# A nanobody against the helix and loop of TfdS

A glutamine in a loop, lying between a helix and a short strand, is the landmark of this site on TfdS, an HTH-type transcriptional regulator from Clostridium. The binder was a nanobody, numbered here sequentially along its chain. Every structure and every conclusion about binding below came from computation, not measurement.

Target sequence: MQIDKIIYFISVADNLNFTKVAQECHLAQPVISQQINSLGAEVGFQLFIRTSKSVVLTEAGKVFYEEVKNVVEGYKNAVRKAESVAFGFKGLITIGICGALKKFFCHKF

Starting nanobody: EVQLVESGGGVVQPGGSLRLSCVASRIDISGVWIAWYRQTPGNQRDWLATIFADGTASYADSVKGRFTVSRDNAKNTVYLQMNSLRPEDTALYYCRDLNYGYWGQGTLVTVSS

That glutamine, Gln46, shared its loop with Gly44 and Phe45. The helix presented Asn37, Gly40 and Ala41, and the strand ran from Ile49 to Thr51. The nanobody approached with Gly31 and Trp33 of CDR1, Phe52 of CDR2, and Leu98 and Asn99 of CDR3. Each candidate was built on the running best, initially this starting design, and compared with it.

## T50S, F52L and S58R

The mutant carrying T50S, F52L and S58R had greatly diminished predicted binding. In CDR2, Phe52 had rested against the target's Asn37 and Ala41, while Thr50 and Ser58 only grazed Ala41. The candidate could not be placed reliably on the target. I suspected the loss of the aromatic ring, but the three swaps could not be separated.

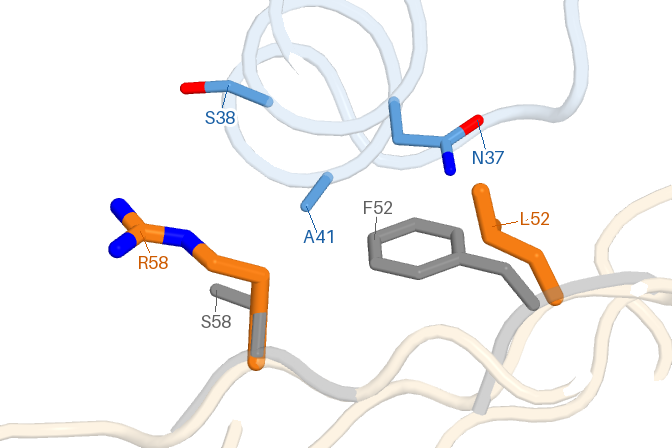
F52L and S58R overlaid on the earlier pose near target Asn37, Ser38 and Ala41, with old side chains gray, new ones orange and target residues blue. Each close-up shows one of several predicted models, with close polar atoms joined by dashes; some don't hold up in repeat predictions, and the text doesn't count them.

## W33S

With W33S in place, the target was predicted to be engaged far worse than by the running best. Trp33 had spanned helix and loop, lying against the target's Asn37, Gly40, Phe45 and Gln46 and making a backbone hydrogen bond to Gln46. No dependable complex emerged with serine. A glycine in a helix leaves room for a broad ring to lie close, and serine presumably left that space empty.

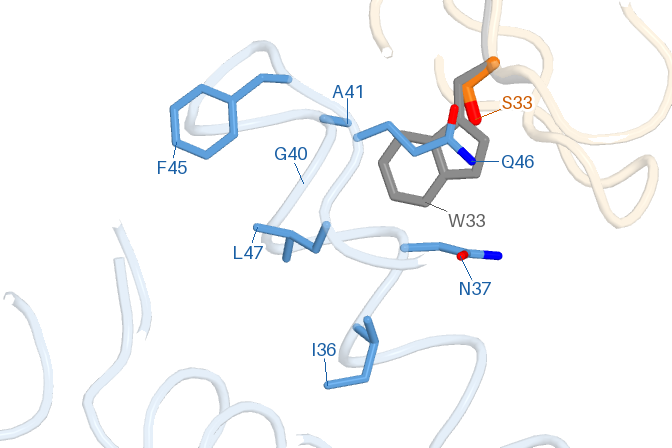
W33S overlaid on the earlier pose, with target Asn37, Gly40, Phe45 and Gln46.

## W33H

My reading of the prediction was that W33H weakened binding severely. Histidine kept a flat ring where Trp33 had been, yet its placement on the target was also uncertain. Being smaller and more polar than the indole, it probably could not cover both helix and loop.

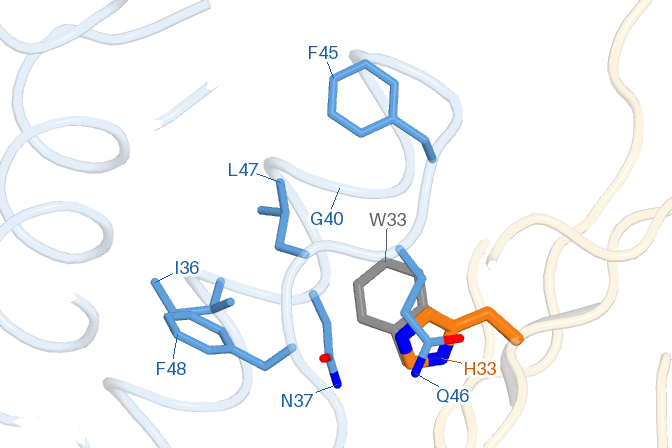
W33H overlaid on the earlier pose, with target Ile36, Asn37, Gly40 and Gln46.

## G31R, T56R and R96M

The combination of G31R, T56R and R96M sharply diminished modelled binding. The binder's Gly31 had made a backbone hydrogen bond to Gln46, while Thr56 and Arg96 had brushed the target's Asn37 and Gly44, respectively. An arginine at 31 might sit uneasily near the target's Arg50, but without a credible pose that remained speculation.

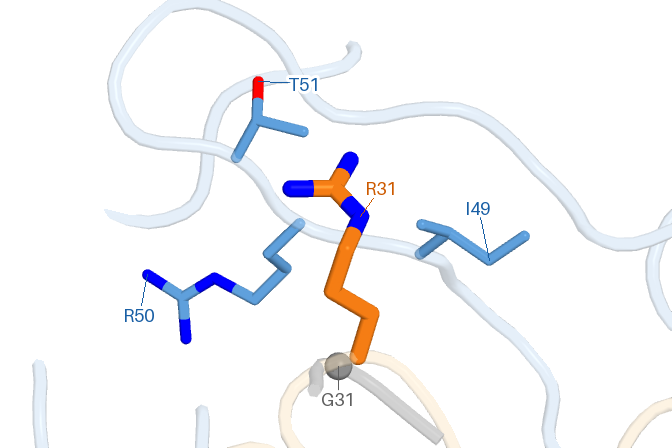
G31R overlaid on the earlier pose beside target Ile49, Arg50 and Thr51.

## T50E, F52T and N99W

With T50E, F52T and N99W, predicted engagement fell far below that of the running best. These swaps put a charge near the target's nonpolar Ala41, removed the binder's ring from the helix, and replaced Asn99, which had leaned on Gln46, with a bulky indole. Any of them could have left the complex as ill-defined as it was.

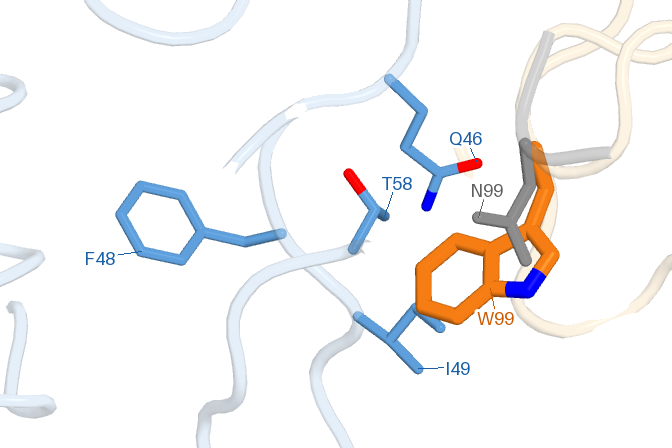
N99W overlaid on the earlier pose among target Gln46, Phe48, Ile49 and Thr58.

## F52V and N99H

The models suggested that F52V with N99H weakened binding, plainly though less drastically. Val52 still met the target's Asn37 but no longer reached Ala41. His99 kept the contact with Gln46 and added the target's Ile49 and Thr58. Wider contact from CDR3 apparently did not make up for thinner coverage of the helix, though neither swap was tested alone.

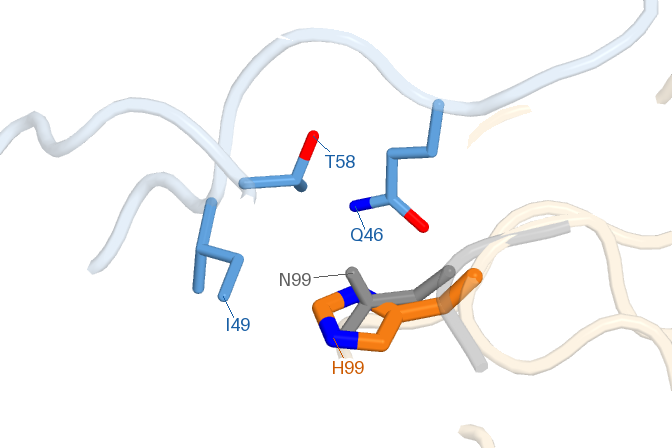
N99H beside target Gln46, Ile49 and Thr58.

## L98F

The L98F mutant showed much diminished binding in the prediction. Leu98 had nestled against the target's Gly44 and Phe45, its main chain hydrogen-bonded to that of Gln46. Phenylalanine gave no trustworthy pose. Such a bond demands a close approach, which a rigid ring may have obstructed.

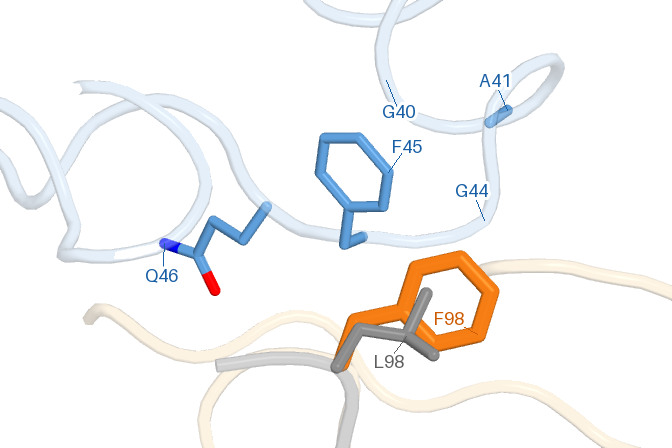
L98F with target Gly40, Ala41, Gly44, Phe45 and Gln46.

## G31Y, D54G and L98Y

With G31Y, D54G and L98Y together, the target was modelled as far less well engaged, and the binder's position was unresolved. Tyrosines replaced two residues that had hydrogen-bonded to Gln46, and glycine replaced Asp54, which had skimmed the target's Ser33 and Asn37. After L98F, the ring at 98 was my main suspect, but the other swaps could not be judged.

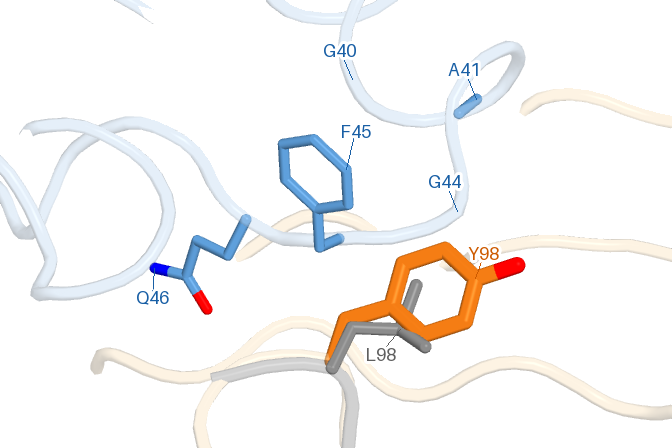
L98Y with target Gly44, Phe45 and Gln46.

## F52L

I took from the prediction that F52L alone weakened binding greatly. Phe52 had covered the target's Asn37 and Ala41, and leucine yielded no reliable complex. Hydrophobicity was evidently not enough, and I inferred that this shallow helical surface suited a flat ring.

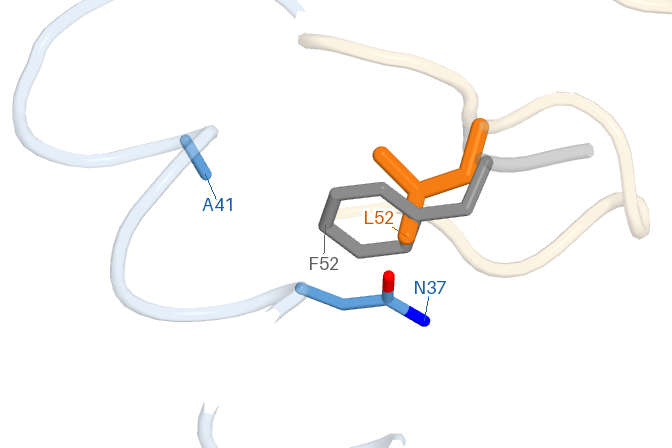
F52L against target Asn37 and Ala41.

## L98M

Mutation L98M enhanced predicted binding, and this candidate became the running best. Met98 kept the contact with the target's Gly44 and the main-chain bond to Gln46, but gave up Phe45. Across the interface, the binder's Asp54 gained a hydrogen bond to Asn37. A flexible, unbranched side chain may have let the nanobody settle a little differently against the helix.

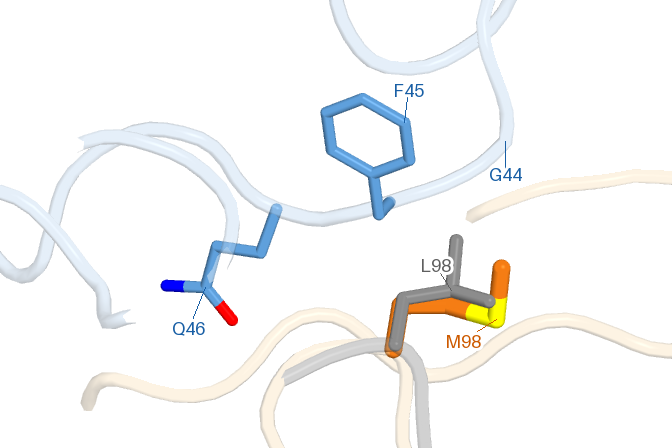
L98M beside target Gly44, Phe45 and Gln46.

## F52L with Met98 present

With F52L added to the Met98 design, predicted engagement was far worse than for the running best. Once the ring over the target's Asn37 and Ala41 was gone, the pose again became uncertain, despite the change in CDR3.

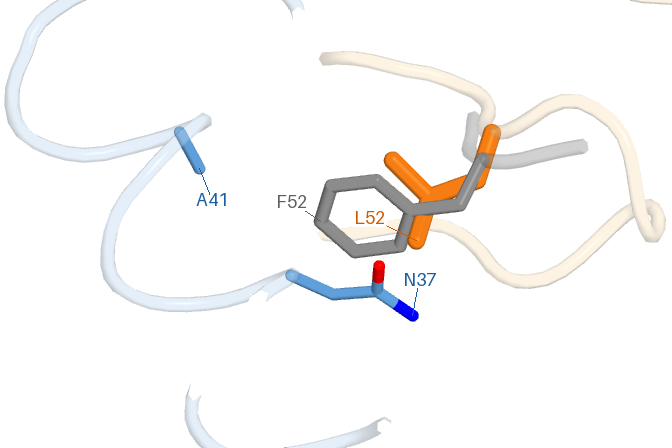
F52L in the Met98 design, with target Asn37 and Ala41.

## V32L and Y100S

By the models, V32L with Y100S strengthened binding, and both were carried forward. The binder's Leu32 only grazed Gln46, as valine had, and neither tyrosine nor serine at 100 touched the target consistently. The contacts did not explain the gain.

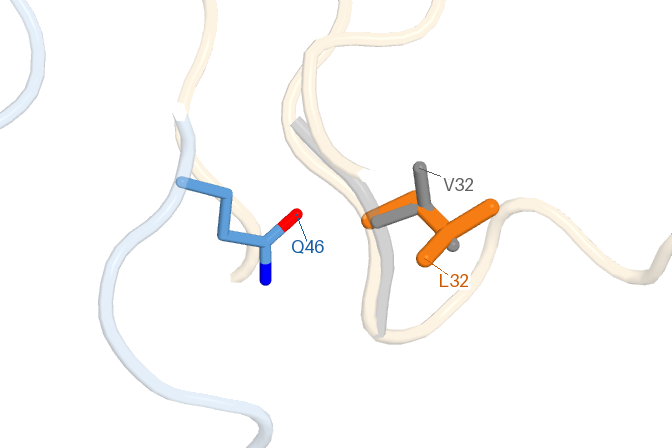
V32L near target Gln46.

## F52L with Leu32 and Ser100 present

Making F52L on this new running best greatly diminished computed binding. The Phe52 contacts with the target's Asn37 and Ala41 again gave way to an unsettled complex, so the preference for phenylalanine held across three backgrounds.

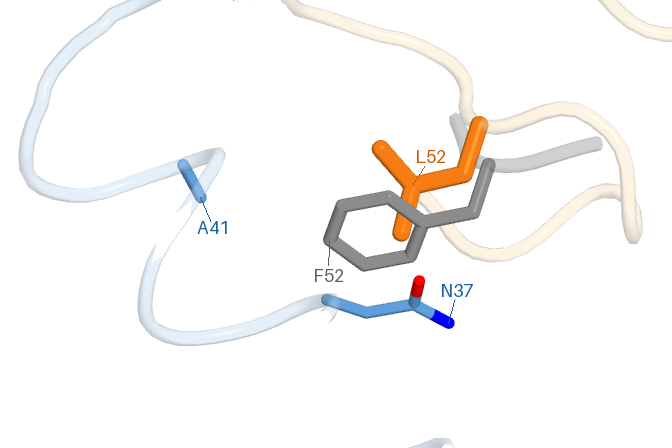
F52L in the Leu32 and Ser100 design, with target Asn37 and Ala41.

## G31Y, L32I and S58A

With G31Y, L32I and S58A in place, the target was predicted to be engaged better, and all three joined the running best. Tyr31 kept the backbone hydrogen bond to Gln46 and laid its side chain against the target's Thr51. Ile32 brushed Ile49 as well as Gln46, while Ala58, like serine, just reached Ala41.

Extending the interface onto the strand seemed the likeliest benefit, although no swap was isolated. Tyr31 was at least compatible with the site, which the earlier combination with D54G and L98Y had concealed.

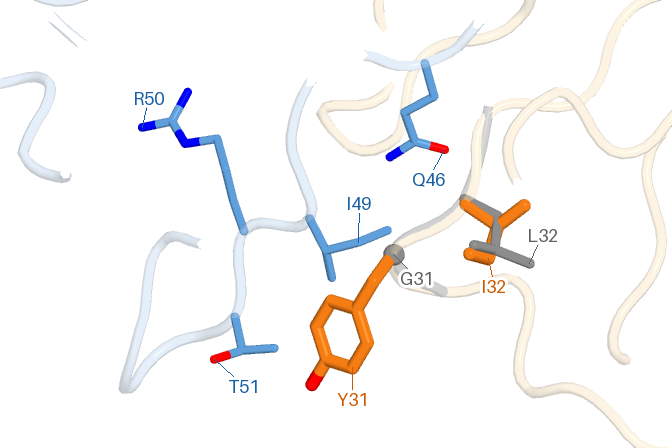
G31Y and L32I along target Gln46, Ile49, Arg50 and Thr51.

## I32Y, D54R and M98L

The prediction indicated that I32Y, D54R and M98L together weakened binding severely. Tyr32 sat more firmly on the target's Ile49, and Leu98 recovered Phe45 while keeping the main-chain bond. Arg54, however, lost the aspartate's hydrogen bond to Asn37 and lay against the target's Arg50. Repulsion between those positive charges was a plausible cost, on top of undoing the favorable L98M.

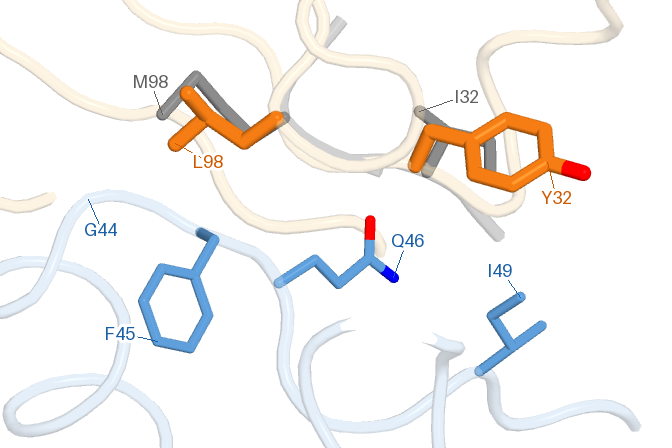
M98L and I32Y with target Gly44, Phe45, Gln46 and Ile49.

## F52N and A58R

The double mutant F52N and A58R had much diminished predicted binding. Asn52 scarcely reached the target's Asn37 and lost Ala41, and the binder's Asp54 no longer hydrogen-bonded to Asn37. Arg58 moved onto Ala41 and Tyr31 picked up Ile49, but these contacts seemed a poor exchange for the ring and the hydrogen bond.

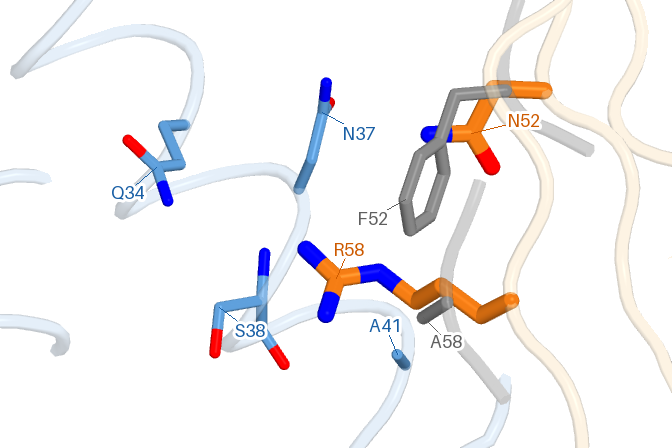
F52N and A58R facing target Gln34, Asn37, Ser38 and Ala41.

## I32L, T56S and M98Q

With I32L, T56S and M98Q, the target was modelled as engaged about as well as by the running best, which stayed unchanged. The binder's residues 32 and 56 kept their glancing contacts. Gln98 retained the main-chain bond to Gln46, rested on Phe45 and hydrogen-bonded to the backbone of Gly44, as the binder's Arg96 now did too. Glutamine is unbranched near the backbone and flexible like methionine, which may be why it fitted, but the added bonds brought no net gain.

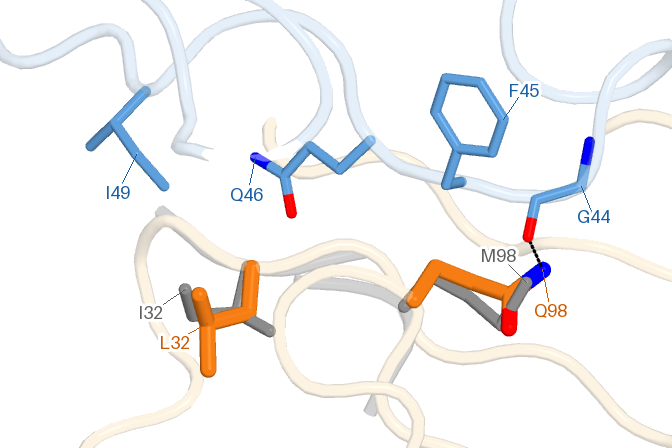
M98Q and I32L with target Gly44, Phe45, Gln46 and Ile49.

## I32Y, F52E and M98L

My reading was that I32Y, F52E and M98L greatly weakened predicted binding, leaving no convincing pose. Glutamate replaced the ring over the target's Asn37 and Ala41, where a charge would be awkward to bury. The other two swaps, beside the strand and loop, had also appeared in an earlier losing candidate, so the blame could not be assigned to Glu52 alone.

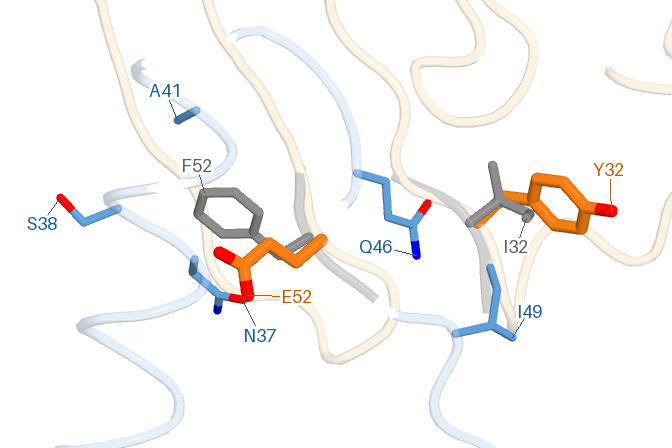
F52E and I32Y overlaid on the earlier pose, with target Asn37, Ala41, Gln46 and Ile49.

## The design overall

The best design carried G31Y, V32I, S58A, L98M and Y100S. Its predicted binding was far better than that of the starting nanobody, and its interface was modelled with confidence.

Final nanobody: EVQLVESGGGVVQPGGSLRLSCVASRIDISYIWIAWYRQTPGNQRDWLATIFADGTAAYADSVKGRFTVSRDNAKNTVYLQMNSLRPEDTALYYCRDMNSGYWGQGTLVTVSS

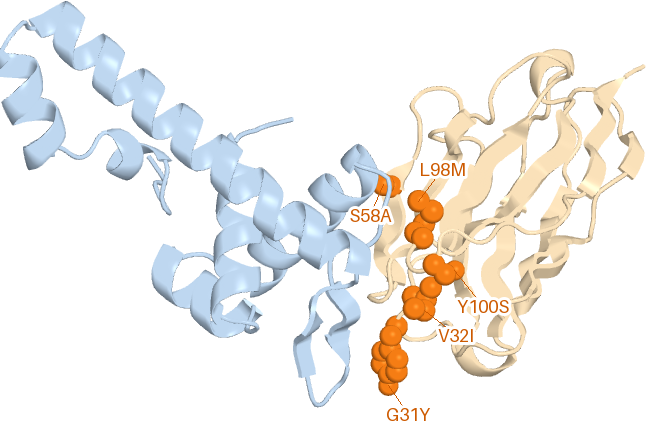
The whole final complex, with the target pale blue, the binder pale orange and side chains that differ from the start as orange spheres.

## What this target wants

The predictions favored a binder that hydrogen-bonded to Gln46 from positions 31, 33 and 98, using backbone interactions, and covered the neighboring helix with aromatic rings. That meant tryptophan at 33, over the target's Asn37 and Gly40, and phenylalanine at 52, over Asn37 and Ala41. At 98 they favored a flexible side chain beside Gly44: methionine improved on leucine, and glutamine appeared acceptable. Aspartate at 54 supplied a hydrogen bond to Asn37, and tyrosine at 31 reached Thr51, though neither contribution was tested alone.

They argued against shrinking Trp33, replacing Phe52 or putting an aromatic ring at 98, and more tentatively against a positive charge at 54, within reach of the target's Arg50. Extra contacts at the edges never made up for losing the ring at 52.